# A nanobody against a bacterial DNA-binding protein

The starting design is a 120-residue nanobody with no dependable predicted position on its target, a bacterial DNA-binding protein. All structures and binding outcomes here are computed predictions, and none comes from an experiment.

Target sequence: MNQEVLDNLQLAERWKLIGTQTAIAKRFQRLRALPKSNPRHLKAFKIGNQARYRLLDIMEYEDRNAQRSRRTIGSNQASR

Starting nanobody: QVQLQESGGGLVQPGGSLRLSCTASESISSLNSVGWYRQISGKERELVARIYIGSDITDYSDSVKGRFTITRDNTKNTVYLQMNSLKRGDTAVYYCNASLQIDGELEGIWGQGTQVTVSS

The two are predicted to dock like this:
Amino acid sequence: MNQEVLDNLQLAERWKLIGTQTAIAKRFQRLRALPKSNPRHLKAFKIGNQARYRLLDIMEYEDRNAQRSRRTIGSNQASR
Amino acid sequence: QVQLQESGGGLVQPGGSLRLSCTASESISSLNSVGWYRQISGKERELVARIYIGSDITDYSDSVKGRFTITRDNTKNTVYLQMNSLKRGDTAVYYCNASLQIDGELEGIWGQGTQVTVSS
């Protein structure tokens, strides 16, 4: 298996998602359909009609969304 | 639900070493990745190092490569940042960050930060 490219199942396993394969696939489809300016936009390419994900793009996605963090009063949030 | 607690910061002379610890309130094996960021006064938070749980892939900023090492100890639910050859420019608040799934969303959680001061 090419660790540089993931399919839907491999990505779901990486993210420890729980759910049916169909529900997970629909979730990924929704994320891919988000505008590219949205931090939740899931970058993919296709082989035929099947989505594939480059590992480096997935790592960038993970870092981008980890930095966004939940916004809670009392963390490092200033009163602005 | 997951909380992160940093420790190990302090005052050190240039050329010295410190080891930062980030301890999770739950098993780190359930996390996607854990990283260290720093905020130099007056600047935005920047990546220092990150380790991806499961694959053990690590990522370092260019400014710390060869001097800092990120490691993990699953038995202690802790990720370490070994900082060697410290420079005055490493002075910052260092924050631990974890990436994990919360309610089906990939989210980030931050610790409170620990101050590292490199001064003679």
């Amino acid at each position: 298996m090419n660790q540089e490219v993931l399919d839907n199942l491999q990505l779901a396993e990486r993210w420890k998602l729980i759910g049916t394969q169909t529900a997970i696939a629909k979730r990924f489809q929704r994320l891919r359909a988000l505008p590219k300016s949205n931090p939740r936009h899931l970058k993919a390419f296709k082989i035929g009609n099947q989505a594939r994900y480059r590992l480096l793009d997935i790592m960038e996605y993970e870092d981008r969304n980890a930095q966004r963090s939940r916004r809670t009063i009392g963390s490092n949030q200033a009163s602005r | 639900q997951v909380q992160l607690q940093e420790s190990g910061g302090g005052l050190v002379q240039p050329g010295g070493s410190l080891r930062l610890s980030c301890t999770a309130s739950e098993s780190i094996s359930s996390l996607n990745s854990v990283g260290w960021y720093r905020q130099i006064s007056g600047k935005e938070r920047e990546l220092v190092a990150r380790i991806y749980i499961g694959s053990d892939i690590t990522d370092y900023s260019d400014s710390v490569k060869g001097r800092f090492t990120i490691t993990r100890d699953n038995t202690k639910n802790t990720v370490y940042l070994q900082m060697n050859s410290l420079k005055r420019g490493d002075t910052a608040v260092y924050y631990c960050n974890a990436s994990l799934q919360i309610d089906g969303e990939l989210e980030g959680i931050w610790g409170q930060g620990t101050q590292v001061t490199v001064s003679s």

Numbering is sequential along each chain and follows no antibody convention. Each design is built on, and compared with, the best so far, called the current lead.

## Along CDR3

When glycine 104 to threonine is introduced into the starting design, predicted binding declines. Neither version of this CDR3 loop gives a reliable pose, so contacts cannot explain the loss, and glycine stays.

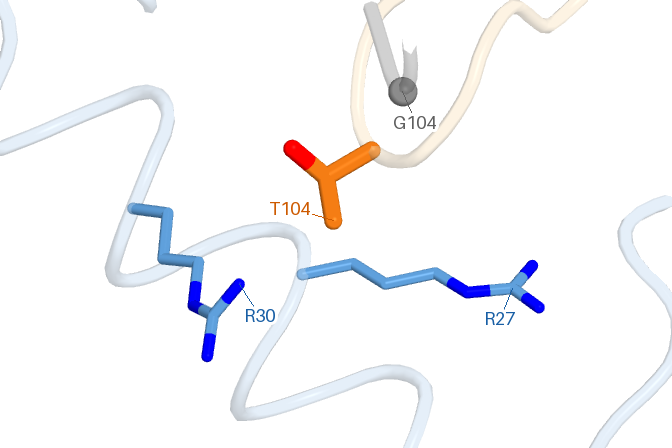
Glycine 104 to threonine near target Arg27 and Arg30, with the earlier binder overlaid on the new pose (old side chain gray, new orange, target blue). Here and below, any dashes link polar atoms that lie close in one sampled model; some don't hold up in repeat predictions, and the text doesn't count them.

Changing alanine 98 to phenylalanine is classed as reducing predicted affinity. The nanobody still has no settled position, which leaves the cause open.

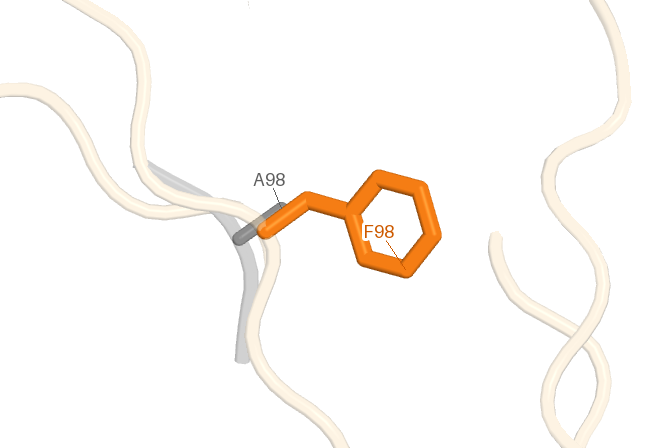
Alanine 98 to phenylalanine, with the earlier binder overlaid on the new pose and no target residue close enough to draw.

Under serine 99 to glycine, modelled binding is better, and this design becomes the current lead. A definite pose emerges, with Gly99 just grazing target Ala66. So light a contact suggests that the benefit comes from removing the hydroxyl or altering the loop's shape.

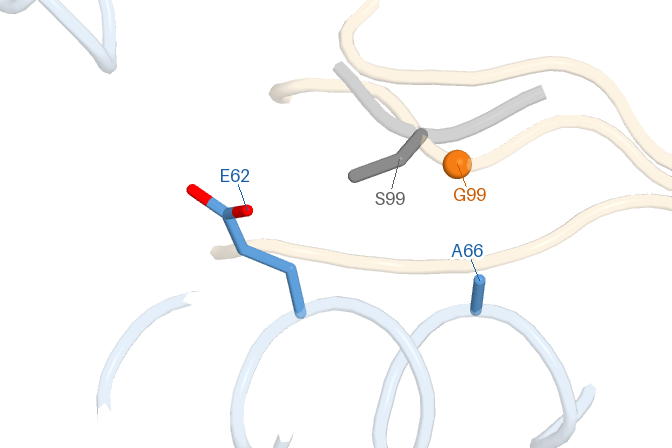
Serine 99 to glycine beside target Glu62 and Ala66.

Judged against the current lead, alanine 98 to leucine confers greatly diminished predicted binding. Alanine only brushes target Ala66, yet with leucine the pose becomes uncertain. Since phenylalanine also fares poorly here, the nanobody probably has little room for bulk at this position.

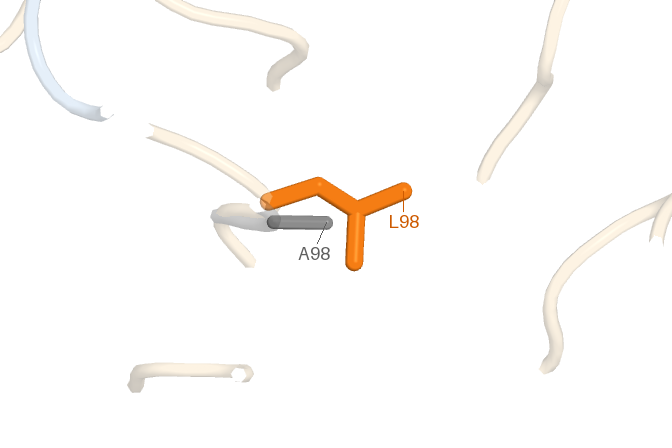
Alanine 98 to leucine, overlaid on the earlier pose, with no target residue close enough to draw.

With asparagine 97 to tryptophan, the modelled complex seems far more loosely bound. Asparagine rests against target Ala66 and hydrogen-bonds to its backbone. The large indole probably cannot reproduce that close fit, and no reliable pose remains.

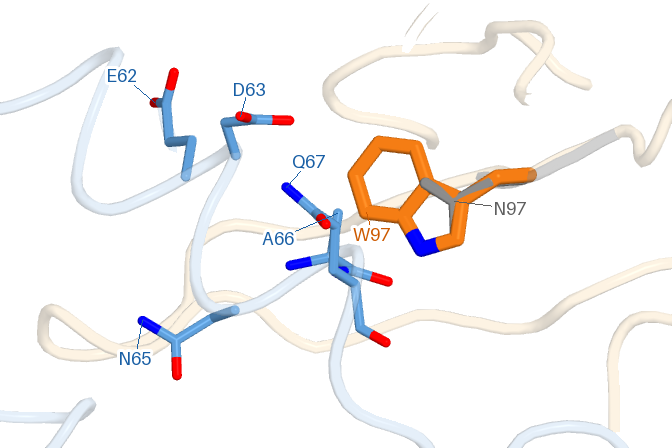
Asparagine 97 to tryptophan, overlaid on the earlier pose near target Asn65, Ala66 and Gln67.

With glutamine 101 to methionine in place, predicted binding rises, and the change is carried forward. Glutamine lies against target Leu17, whereas methionine reaches both Leu17 and Trp15, a hydrophobic pair that plausibly prefers a flexible, nonpolar partner. In CDR2, binder Tyr52 gains a hydrogen bond to the backbone of target Met59, and binder Ile57 settles against the same residue.

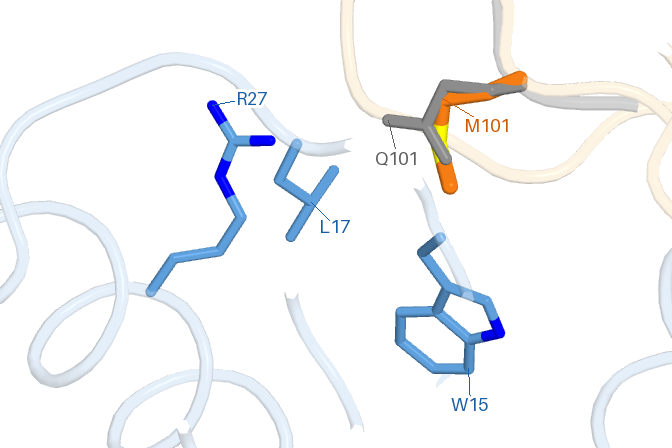
Glutamine 101 to methionine near target Trp15, Leu17 and Arg27.

## Across the three loops

When asparagine 32 to histidine, tyrosine 52 to phenylalanine, glutamate 105 to tyrosine and isoleucine 109 to valine are introduced together, predicted binding declines sharply. In the current lead, binder Asn32 hydrogen-bonds to target Glu62, binder Tyr52 bonds to the target's Met59 backbone, binder Glu105 pairs with target Arg40, and binder Ile109 skims target Ala66. The new design has no clear pose. Disturbing several polar contacts at once may be the reason, but no single change can be blamed.

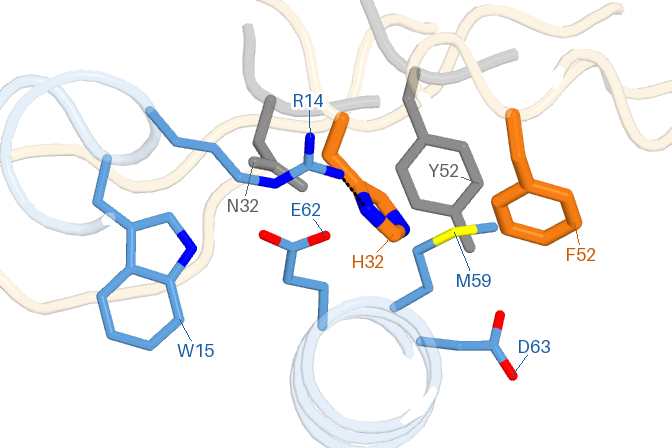
Tyrosine 52 to phenylalanine and asparagine 32 to histidine near target Trp15, Met59 and Glu62.

The combination of serine 55 to glutamate, glycine 99 to alanine, aspartate 103 to glycine and leucine 106 to phenylalanine is predicted to enhance affinity, and all four enter the current lead. Where serine has no lasting contact, Glu55 forms a salt bridge with target Arg14. Phe106 keeps leucine's backbone hydrogen bond to target Arg40 and its packing against target Glu62, while trading target Asn65 for Trp15, a natural partner for an aromatic ring. Position 99 still grazes target Ala66, and position 103 has no steady partner before or after.

The pose also shifts. Binder Gln3 meets target Ile73, binder Ile102 meets target Arg71, and binder Tyr52 hydrogen-bonds to target Asp63. In CDR1, Ser29 loses its backbone bond to target Lys16, and Asn32 loses its hold on target Glu62. This design alone cannot apportion the credit.

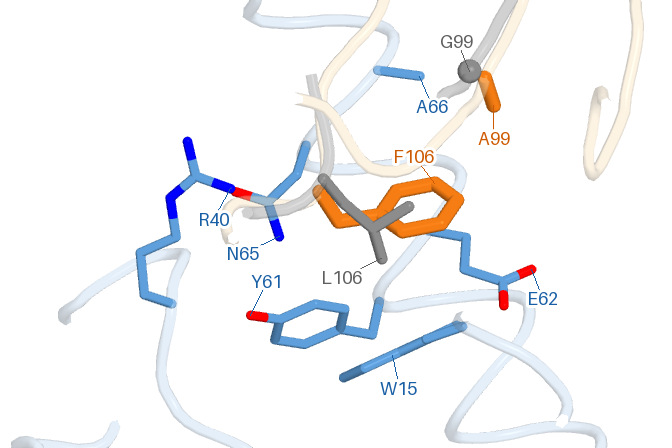
Leucine 106 to phenylalanine and glycine 99 to alanine near target Trp15, Arg40, Glu62 and Ala66.

Under asparagine 32 to aspartate, computed binding is worse. Asparagine lightly touches target Arg14, Trp15 and Glu62, while aspartate pairs with target Arg27 in a different pose. Repulsion from Glu62 may drive that rearrangement, and a new salt bridge need not repay the cost.

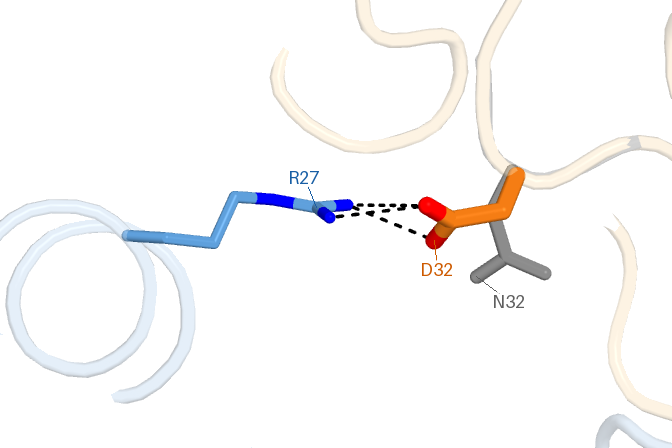
Asparagine 32 to aspartate near target Arg27, with the earlier binder overlaid on the new pose.

## Around the target's Asp63 helix

Against the current lead, arginine 50 to lysine in CDR2 confers much weaker predicted binding. Both side chains form a salt bridge with target Asp63, but with lysine, binder Asn97, Ile102 and Gly108 lose their contacts with target Ala66, Arg71 and Ser69, respectively. Arginine's reach and broad guanidinium group may set an alignment that charge alone cannot.

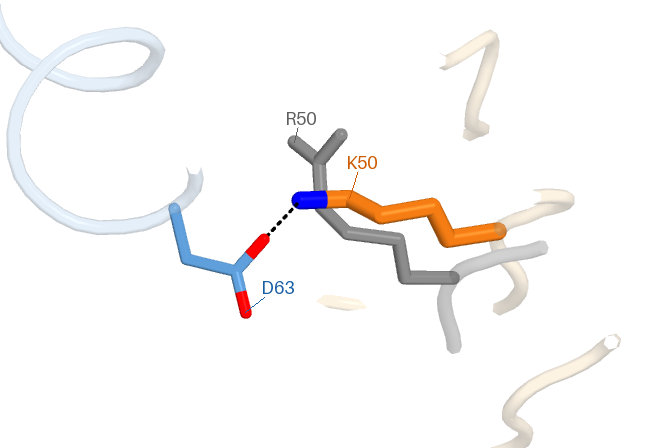
Arginine 50 to lysine beside target Asp63.

With glycine 108 to lysine, the computed complex seems much more loosely bound. Glycine's backbone hydrogen-bonds to target Ser69, and the lysine design has no dependable pose. Such a close backbone approach may leave no space for a long side chain.

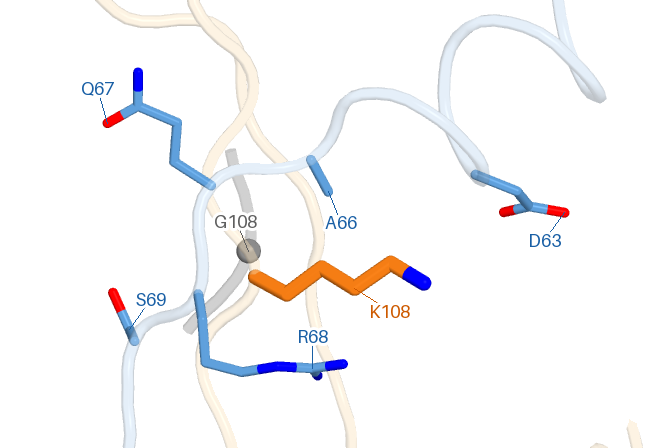
Glycine 108 to lysine near target Ala66, Gln67 and Ser69.

With tyrosine 52 to histidine in place, predicted binding falls. Histidine keeps the hydrogen bond to target Asp63 and the contact with target Met59, but no longer packs against Asp63. Binder Asn32 gains contact with target Glu62, while binder Ile102, Ile109 and Trp110 lose contacts with target Arg71. The larger ring seems to help seat the whole nanobody.

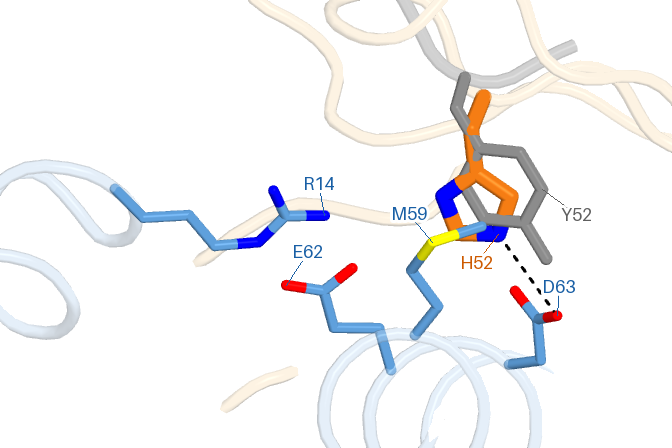
Tyrosine 52 to histidine near target Met59, Glu62 and Asp63.

When glutamate 55 to serine is introduced, modelled binding declines steeply. The salt bridge to target Arg14 disappears, along with contacts from binder Gln3, Asn97 and Trp110 to target Ile73, Ala66 and Arg71, respectively. This reversion isolates one of the four changes adopted together and shows that Glu55 matters in the current lead, probably as an anchor for the pose.

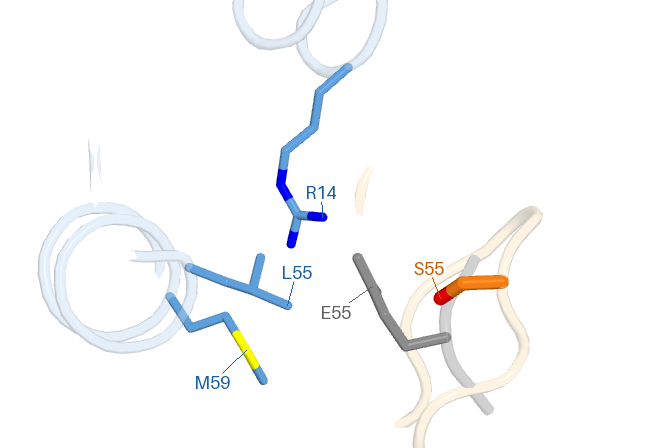
Glutamate 55 to serine near target Arg14, Leu55 and Met59.

## The target's Ser69 loop and Arg14 patch

Changing glutamate 107 to aspartate counts as affinity-enhancing in the prediction, and this design becomes the current lead. Glutamate pairs with target Arg40, whereas aspartate hydrogen-bonds to target Ser69 and pairs with target Arg71. Binder Trp110 also gains packing against Ser69. One methylene fewer appears to place the same charge where it can secure this target loop.

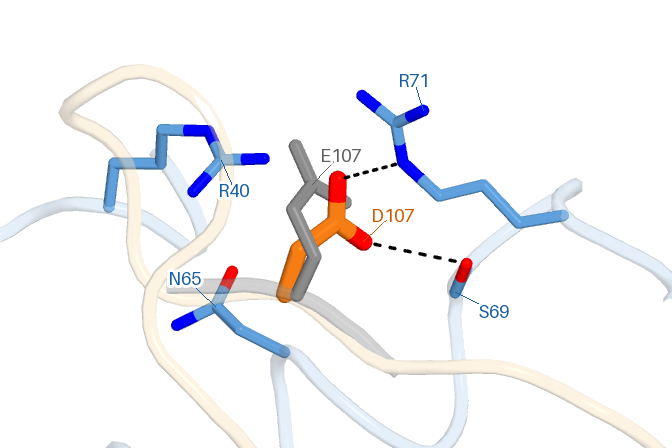
Glutamate 107 to aspartate among target Arg40, Ser69 and Arg71.

Under asparagine 32 to tyrosine, expected binding is worse. Tyrosine turns asparagine's glancing contacts with target Arg14, Trp15 and Glu62 into real packing and hydrogen-bonds to the Arg14 backbone. Binder Arg50 gains packing against target Asp63, while binder Glu105 loses its packing against target Arg40. These contacts, mostly gains, do not readily explain the decline.

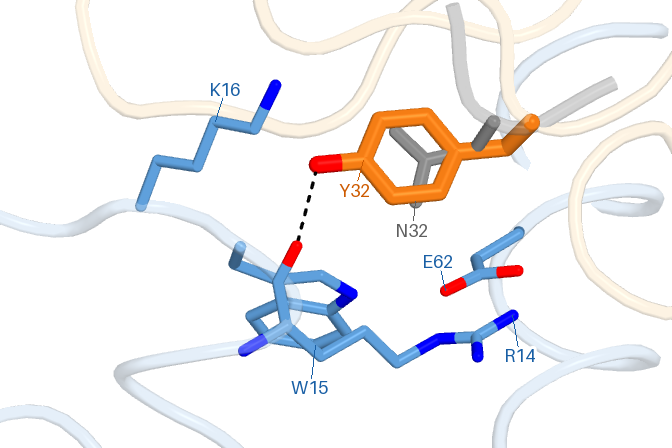
Asparagine 32 to tyrosine near target Arg14, Trp15 and Glu62.

Judged against the current lead, aspartate 107 to glutamine confers diminished predicted binding. The hydrogen bond and salt bridge give way to faint contacts with target Asn65, Ala66 and Ser69. Binder Asn97 loses its packing against Ala66, as do binder Ile102 and Ile109 against target Arg71. Taken with the glutamate comparison, this suggests that both charge and short length matter.

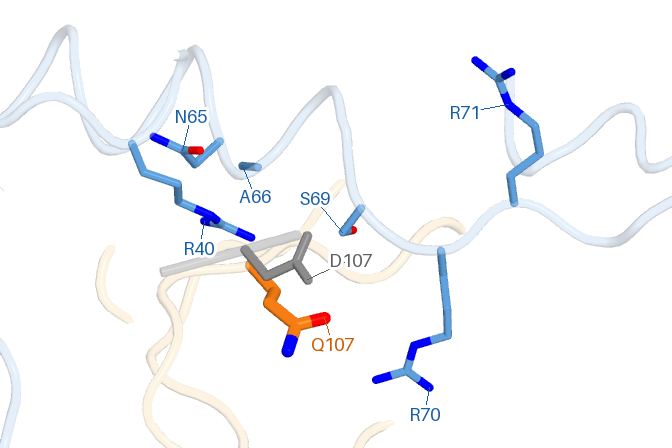
Aspartate 107 to glutamine near target Asn65, Ala66, Ser69 and Arg71.

## Across the binding face

With serine 30 to tyrosine, glutamate 55 to isoleucine, isoleucine 102 to tryptophan and glutamate 105 to histidine, the modelled complex seems far more loosely bound. In the current lead, Ser30 brushes target Lys16, Ile102 rests on target Arg71, and the two glutamates pair with target Arg14 and Arg40. No reliable pose survives. Losing Glu55 is a likely contributor, given the serine result, but the effects cannot be separated.

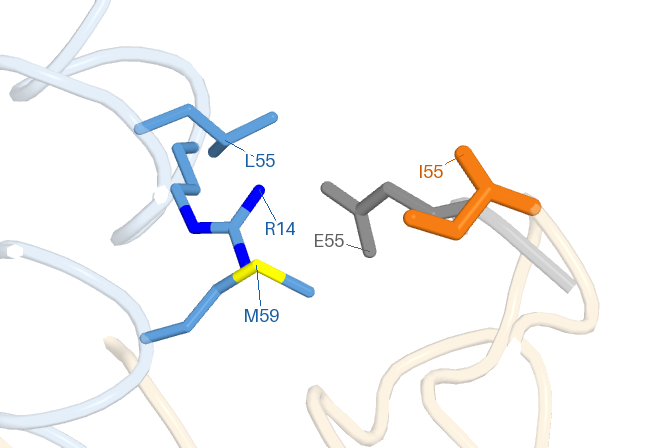
Glutamate 55 to isoleucine, overlaid on the earlier pose near target Arg14, Leu55 and Met59.

With glycine 108 to glutamine in place, predicted binding falls sharply. The pose that holds glycine's backbone against target Ser69 gives way to an uncertain one. Neutral glutamine behaves like charged lysine, which points to size or backbone geometry as the problem.

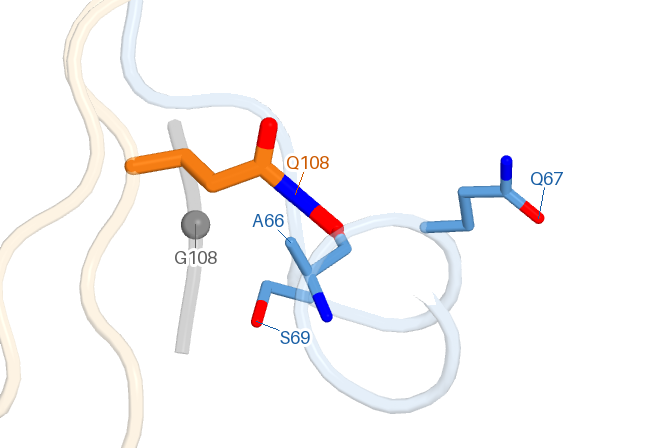
Glycine 108 to glutamine near target Ala66, Gln67 and Ser69.

When arginine 50 to asparagine is introduced, computed binding declines greatly. A short, neutral amide cannot replace the salt bridge to target Asp63, and the nanobody finds no settled position. Alongside the lysine result, this suggests that the site needs both arginine's charge and its shape.

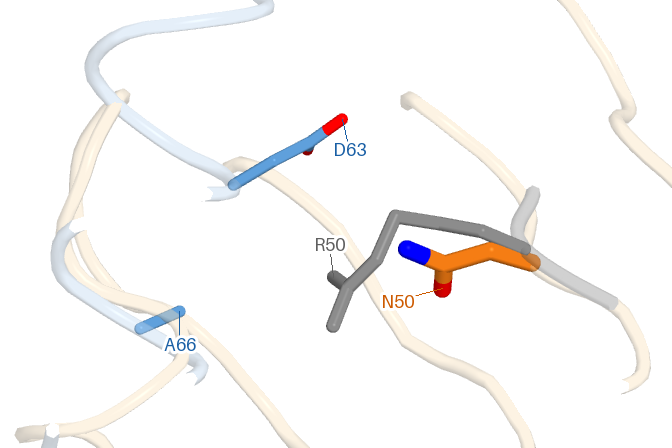
Arginine 50 to asparagine, overlaid on the earlier pose near target Asp63 and Ala66.

## The whole interface

The best design overall is the one that introduces Asp107, and it also carries Glu55, Ala99, Met101, Gly103 and Phe106. It is predicted to bind far better than the start, through a confidently modelled interface.

Final nanobody: QVQLQESGGGLVQPGGSLRLSCTASESISSLNSVGWYRQISGKERELVARIYIGEDITDYSDSVKGRFTITRDNTKNTVYLQMNSLKRGDTAVYYCNAALMIGGEFDGIWGQGTQVTVSS

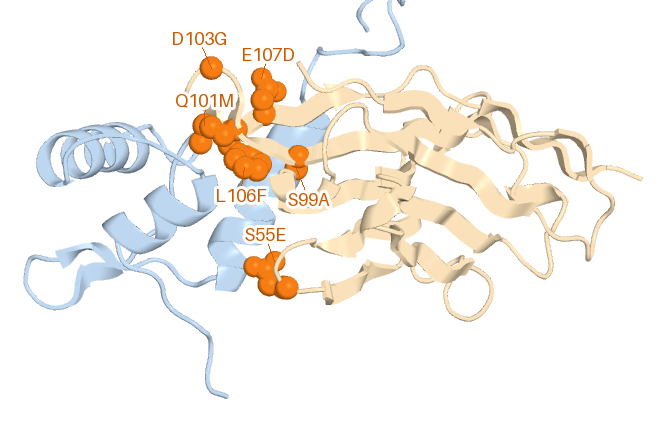
The final complex, with the target pale blue, the nanobody pale orange and side chains that differ from the start as orange spheres.

The predictions favor precisely placed charges: binder Glu55 against target Arg14, binder Arg50 against target Asp63, and a short aspartate at 107 against target Ser69 and Arg71. They also favor methionine at 101 over target Trp15 and Leu17, tyrosine at 52 over target Met59 and Asp63, and a compact asparagine at 97 beside target Ala66.

Other contacts look supportive but are not tested individually. Binder Glu105 pairs with target Arg40, binder Phe106 covers target Trp15, and the framework's Trp110 makes backbone hydrogen bonds with target Arg71 and Ile73.

On the binder, the predictions favor keeping positions 98 and 99 small and 108 a glycine. They disfavor aspartate or tyrosine at 32, tryptophan at 97, removal of the charge at 50, 55 or 107, and even the conservative lysine in place of Arg50.